# Side-chain substitutions in a minibinder for a Streptomyces ASCH domain-containing protein

The target is an ASCH domain-containing protein from Streptomyces.

Target sequence: MKALTIRQPWADAIIHQTKRTENRTWKTTYRGPVLIHAGAAHDPQAAIYGPRPDIRSAILAIASITDCHYSDDGQCCGPWGNEHTYHWTLANVTPLPTPVPCKGRLGLWTPSDDVTTRATQQTEGNPR

Starting binder sequence: NISKIPPANLKAMRQILEFFLKNGKKVMDKKLRKQVRKFHLDMLEKEGAKMTVQEFKETFQALVLKMILRDRRRKHGPVPEGDRQ

All structures here, and all verdicts on whether binding rises, falls or holds steady, are computed rather than measured.

## Helix 3 and the C-terminal tail

Problem: What does L65Y, in the binder's helix 3, do to the starting design?

Solution: It is predicted to improve binding greatly. Leucine touches the target's Trp10 and Gln45. Tyrosine keeps both, reaches Asp43 and Ala46, and hydrogen-bonds to Asp43, so a larger ring with a polar tip seems to suit this partly polar site. L65Y is carried forward.

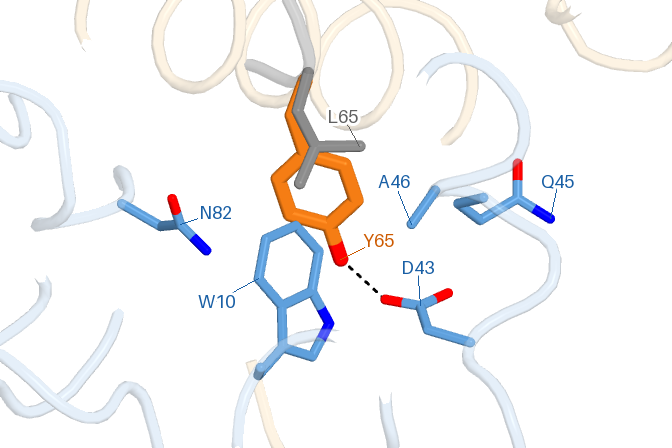
L65Y beside target Trp10, Asp43, Gln45 and Ala46, with the old side chain gray, the new one orange and target residues blue. Throughout, dashed lines are the polar contacts of just the one model drawn; some don't hold up in repeat predictions, and the text doesn't count them.

Problem: How does E81V, in the binder's tail loop, compare with the best design so far?

Solution: Predicted binding is about the same, and Glu81 stays. Glutamate rests against the target's Thr25 and Trp26, while valine finds no lasting partner, suggesting that those contacts contribute little.

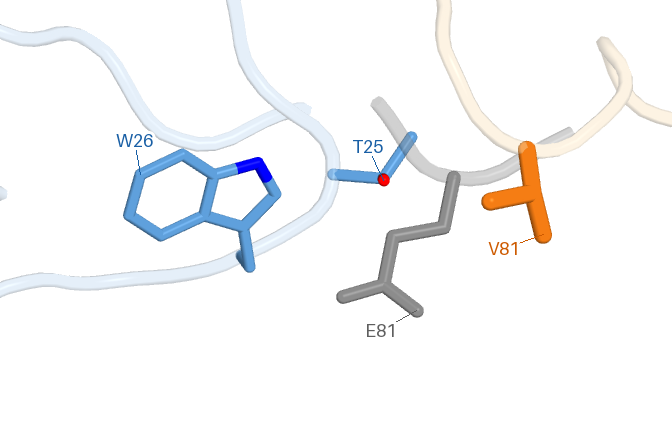
E81V near target Thr25 and Trp26.

Problem: What follows from R84G, further along the tail?

Solution: This mutant is predicted to bind better. Arginine lies against the target's Thr5 and Arg24, whereas glycine hydrogen-bonds through its backbone to target Arg7. Glycine's flexibility may help the tail settle, although binder Glu81 loosens from target Trp26. R84G is kept.

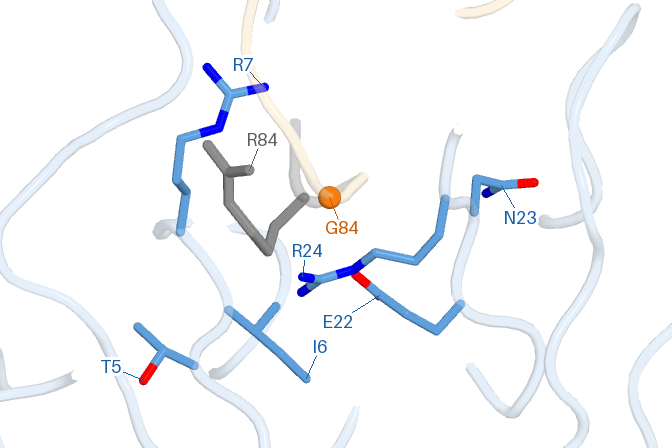
R84G among target Thr5, Arg7 and Arg24.

## The helical face

Problem: How does F20V, in the binder's helix 1, fare?

Solution: It is expected to enhance affinity. Both side chains touch the target's Ile48, but with valine, binder Ile68 also reaches that residue and binder Gln61 hydrogen-bonds to its backbone. Removing the bulky ring may let these neighbors close in. F20V joins L65Y and R84G in the best design so far.

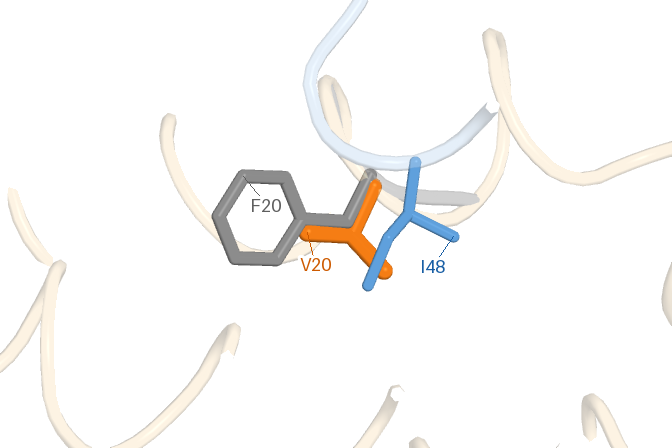
F20V beside target Ile48.

Problem: What happens when E58R reverses a charge in helix 3?

Solution: The mutant is predicted to bind far worse and is set aside. Glutamate touches the target's Gln17 and hydrogen-bonds to the side chain and backbone of Thr18. Arginine still bonds to Thr18 but loses the backbone bond and Gln17, plausibly because it cannot accept a hydrogen bond as a carboxylate does. Packing on target Trp10, Ala47 and Asn82 also thins.

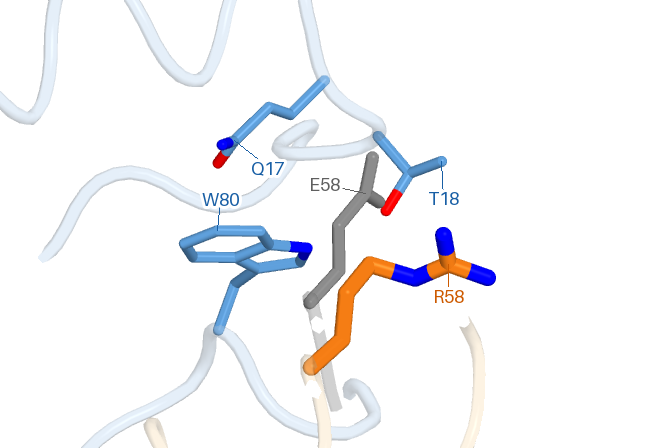
E58R with target Gln17, Thr18 and Trp80.

Problem: What is the effect of I68V, in helix 3?

Solution: It is computed to be neutral, so Ile68 remains. Valine gives up isoleucine's contact with the target's Ile48 and only grazes Gln45. Binder Met28 now meets Ile48, which may compensate.

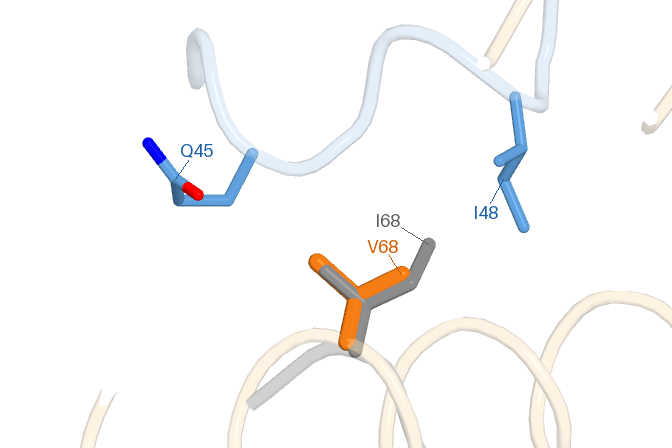
I68V near target Gln45 and Ile48.

Problem: How does the binder respond to A62V, also in helix 3?

Solution: The substitution is predicted to impair binding severely and is dropped. Either residue sits against the target's Pro79 and Trp80. With valine, however, binder Lys66 loses its bond to the target's Gly74 backbone and trades packing against Pro79 for a bond to that residue's backbone. The added bulk probably crowds a close fit.

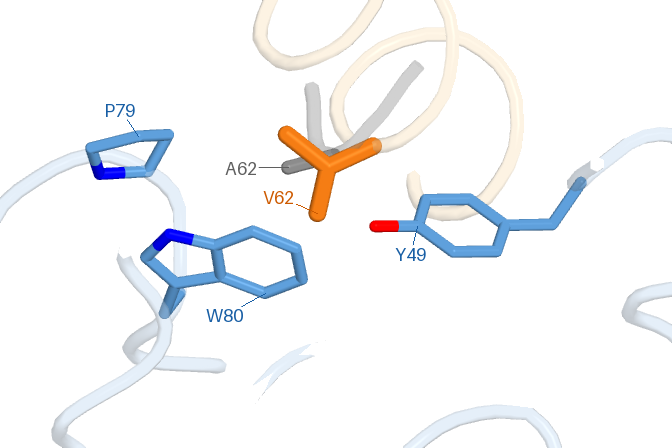
A62V with target Tyr49, Pro79 and Trp80.

## The tail and helix 1

Problem: What comes of shortening a tail side chain with E81D?

Solution: Affinity is expected to hold steady, and Glu81 is retained. Glutamate only brushes the target's Thr25 and Trp26, and aspartate only Thr25, so little seems to be at stake.

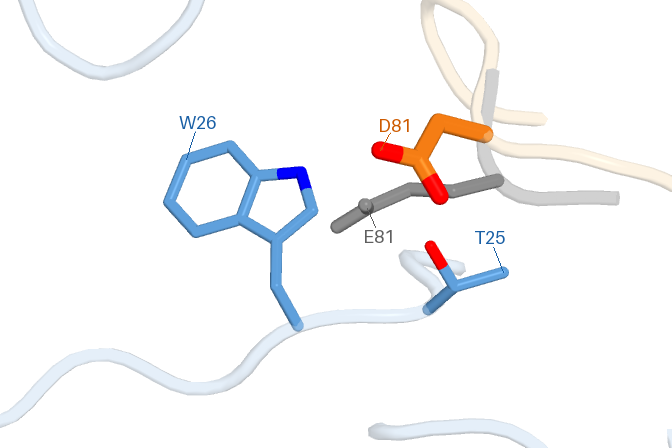
E81D near target Thr25 and Trp26.

Problem: Where does V20I, in helix 1, rank?

Solution: Its predicted binding matches the best design so far, which keeps Val20. Both residues contact the target's Ile48, and either branched aliphatic side chain apparently fits.

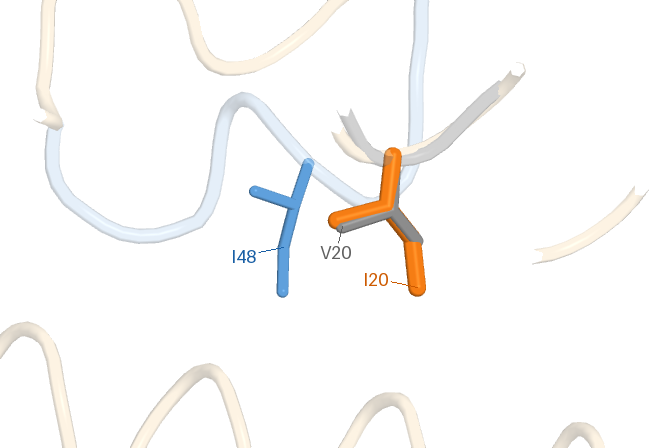
V20I beside target Ile48.

Problem: What does F19K, next door in helix 1, do?

Solution: It is predicted to leave binding much as it was and is not adopted. Phenylalanine covers the target's Tyr49 and Gly50, while lysine makes no stable contact. Binder Gln61 and Ile68 also lose their links to target Ile48. Binder Gln85 gains a backbone bond to target Glu22, but the contacts do not readily explain the tolerance.

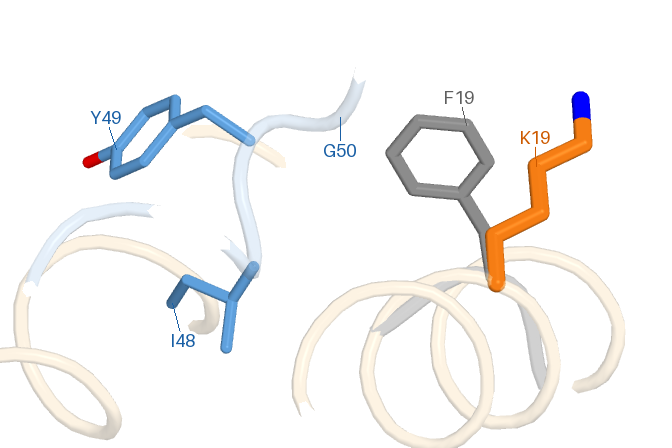
F19K with target Ile48, Tyr49 and Gly50.

## The middle of helix 3

Problem: How does Q61K affect the binder?

Solution: Computed affinity hardly moves, and Gln61 stays. Lysine preserves the packing against the target's Tyr49 but loses the hydrogen bond to the Ile48 backbone, which therefore looks dispensable.

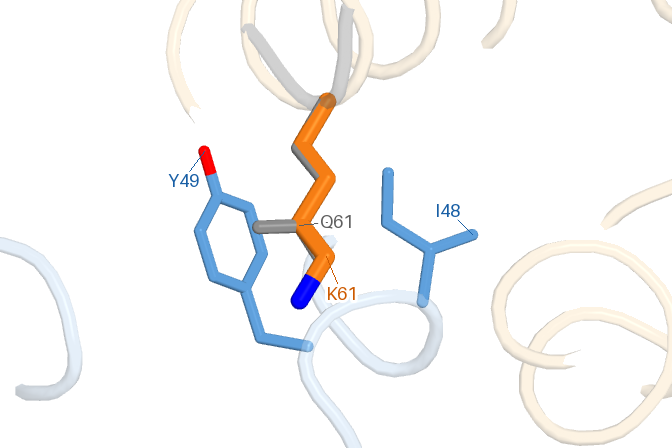
Q61K beside target Ile48 and Tyr49.

Problem: What happens if Y65L restores the starting residue?

Solution: The mutant is predicted to bind worse, so Tyr65 is retained. Leucine touches only the target's Trp10, giving up Asp43, Gln45 and Ala46. New hydrogen bonds elsewhere apparently fail to replace tyrosine's broad packing and its bond to Asp43.

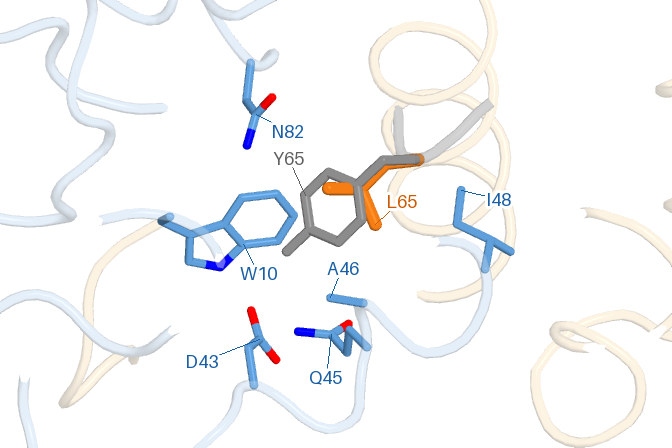
Y65L among target Trp10, Asp43, Gln45 and Ala46.

Problem: What results when I68Y introduces an aromatic ring?

Solution: The substitution is computed to be unfavorable and is left out. Tyrosine leans on the target's Gln45 instead of Ile48, and binder Tyr65 loses packing against target Asp43 and Ala46. The new ring may disturb its neighbor a helical turn away.

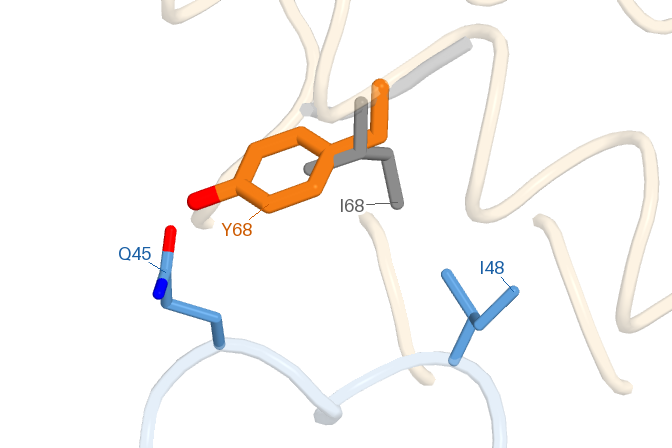
I68Y near target Gln45 and Ile48.

Problem: How does I68N, with a small polar side chain, compare?

Solution: It is expected to reduce affinity sharply, and Ile68 stays. Asparagine exchanges contact with the target's Ile48 for a hydrogen bond to Gln45. Since valine also leaves Ile48 without a predicted penalty, that loss alone is no explanation. The position seems to prefer a compact, nonpolar side chain.

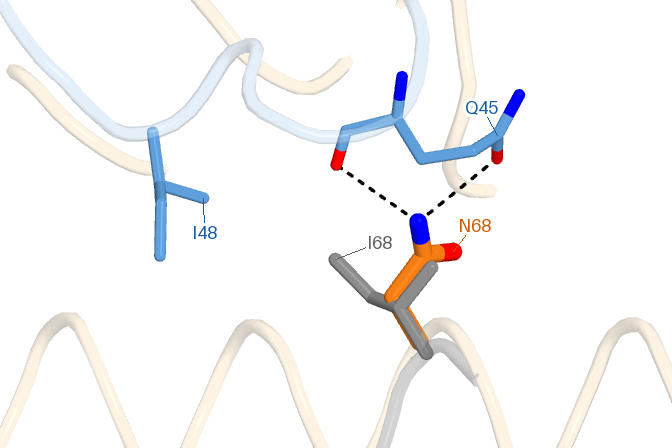
I68N near target Gln45 and Ile48.

## The tail and the patch around target Pro79

Problem: What does E81S do in the tail?

Solution: No real change in binding is predicted, and the substitution is not kept. Serine skims the target's Arg7 and Thr25, much as glutamate skims Thr25 and Trp26. Together with valine and aspartate, this suggests the position needs no particular charge.

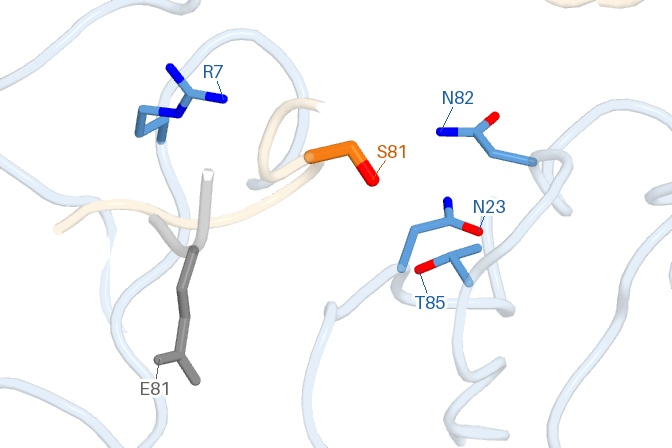
E81S, with the old binder laid onto the new pose, near target Arg7, Asn23, Asn82 and Thr85.

Problem: How does L63I, in helix 3, turn out?

Solution: The mutant is predicted to bind about equally well, leaving Leu63 in place. Isoleucine meets the target's Pro79 more lightly than leucine does, and binder Lys66 loses its bond to the target's Gly74 backbone. That bond alone is thus unlikely to explain the A62V result.

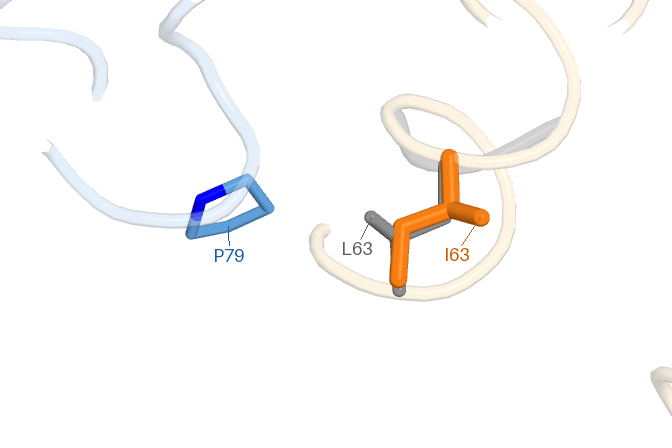
L63I beside target Pro79.

Problem: What is the effect of R73T, late in helix 3?

Solution: It is computed to be neutral, and Arg73 remains. Threonine drops arginine's contact with the target's His84. In the binder's tail, Gln85 leaves target Trp10 while Asp83 gains contacts with target Thr5, Ile6 and Arg7, so the changes may offset one another.

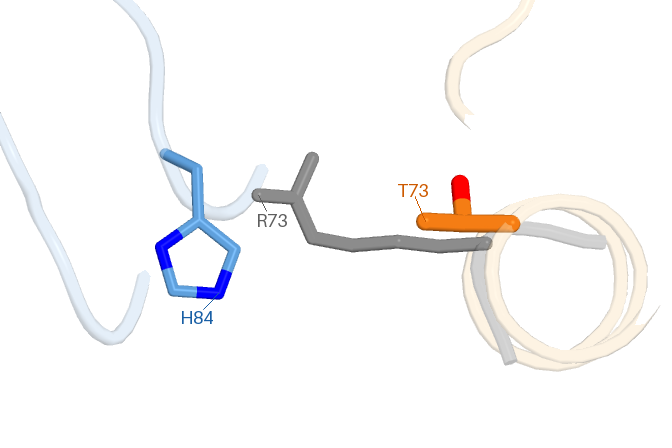
R73T near target His84.

Problem: What happens when K66M removes a charge from helix 3?

Solution: It is predicted to impair binding greatly and is discarded. Lysine hydrogen-bonds to the target's backbone at Gly74 and Gly81 and lies along Pro79 and Asn82. Methionine merely rests against Asn82 and Glu83. The loop's carbonyl oxygens probably need a donor such as lysine's ammonium group.

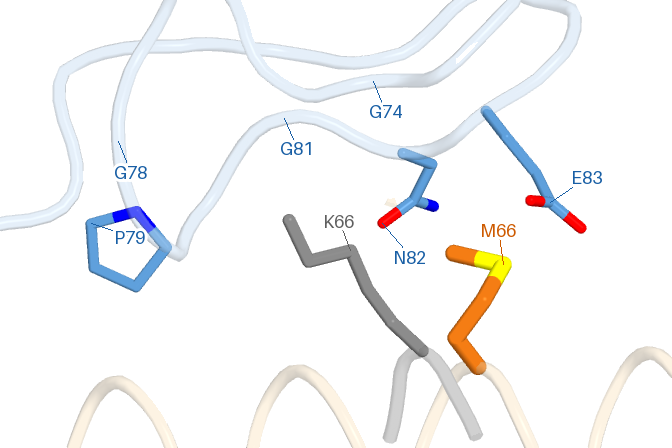
K66M with target Gly74, Pro79, Gly81, Asn82 and Glu83.

Problem: How does Q85A, at the binder's C-terminus, fare?

Solution: Expected affinity is essentially unchanged, and Gln85 stays. Like glutamine, alanine touches the target's Trp10 and hydrogen-bonds through its backbone to target Lys19 and Asn23. The main chain appears to do most of the work.

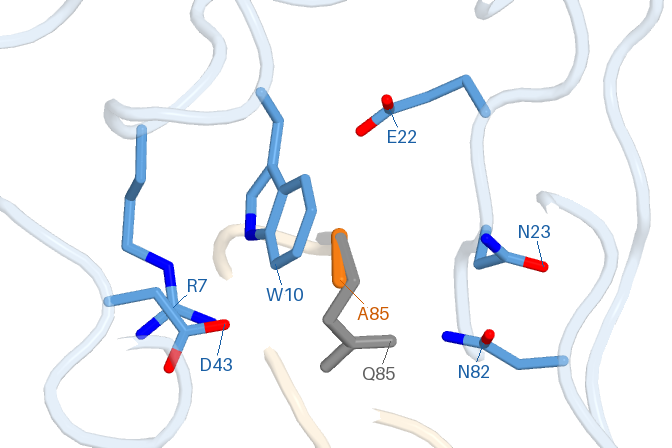
Q85A among target Arg7, Trp10, Glu22 and Asn23.

## The interface as a whole

The best design overall combines F20V, L65Y and R84G, and is predicted to bind far better than the start, with a confidently modelled interface.

Final binder sequence: NISKIPPANLKAMRQILEFVLKNGKKVMDKKLRKQVRKFHLDMLEKEGAKMTVQEFKETFQALVYKMILRDRRRKHGPVPEGDGQ

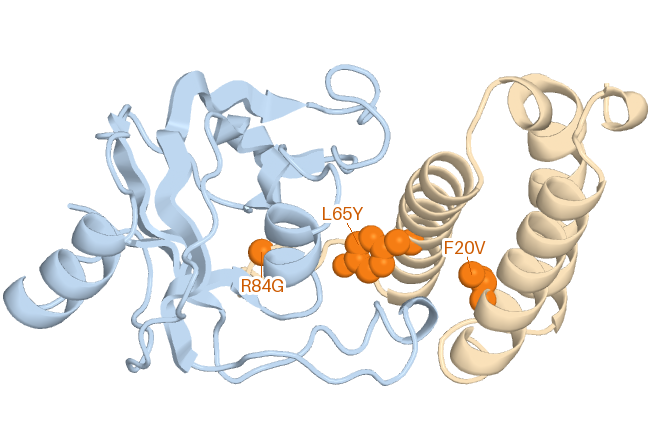
The final complex, with the target pale blue, the binder pale orange and the substitutions F20V, L65Y and R84G as orange spheres.

The predictions favor a binder anchored by helix 3. Tyr65 supplies a ring against target Trp10 and a hydrogen bond to Asp43. Binder Glu58 offers an acceptor to target Thr18, and binder Lys66 a donor to the target's Gly74 and Gly81 backbone. Binder position 62 does best small, against target Pro79 and Trp80, while positions 20 and 68, near target Ile48, favor valine or isoleucine. The tail attaches largely through its backbone, with glycine preferred over arginine at 84. Binder positions 19, 61, 63, 73, 81 and 85 tolerate the substitutions tried.

The predictions argue against reversing the binder's charge at 58, adding bulk at 62, shrinking Tyr65 to leucine, removing the donor at 66, placing aromatic rings at 20 or 68, or putting polar asparagine at 68.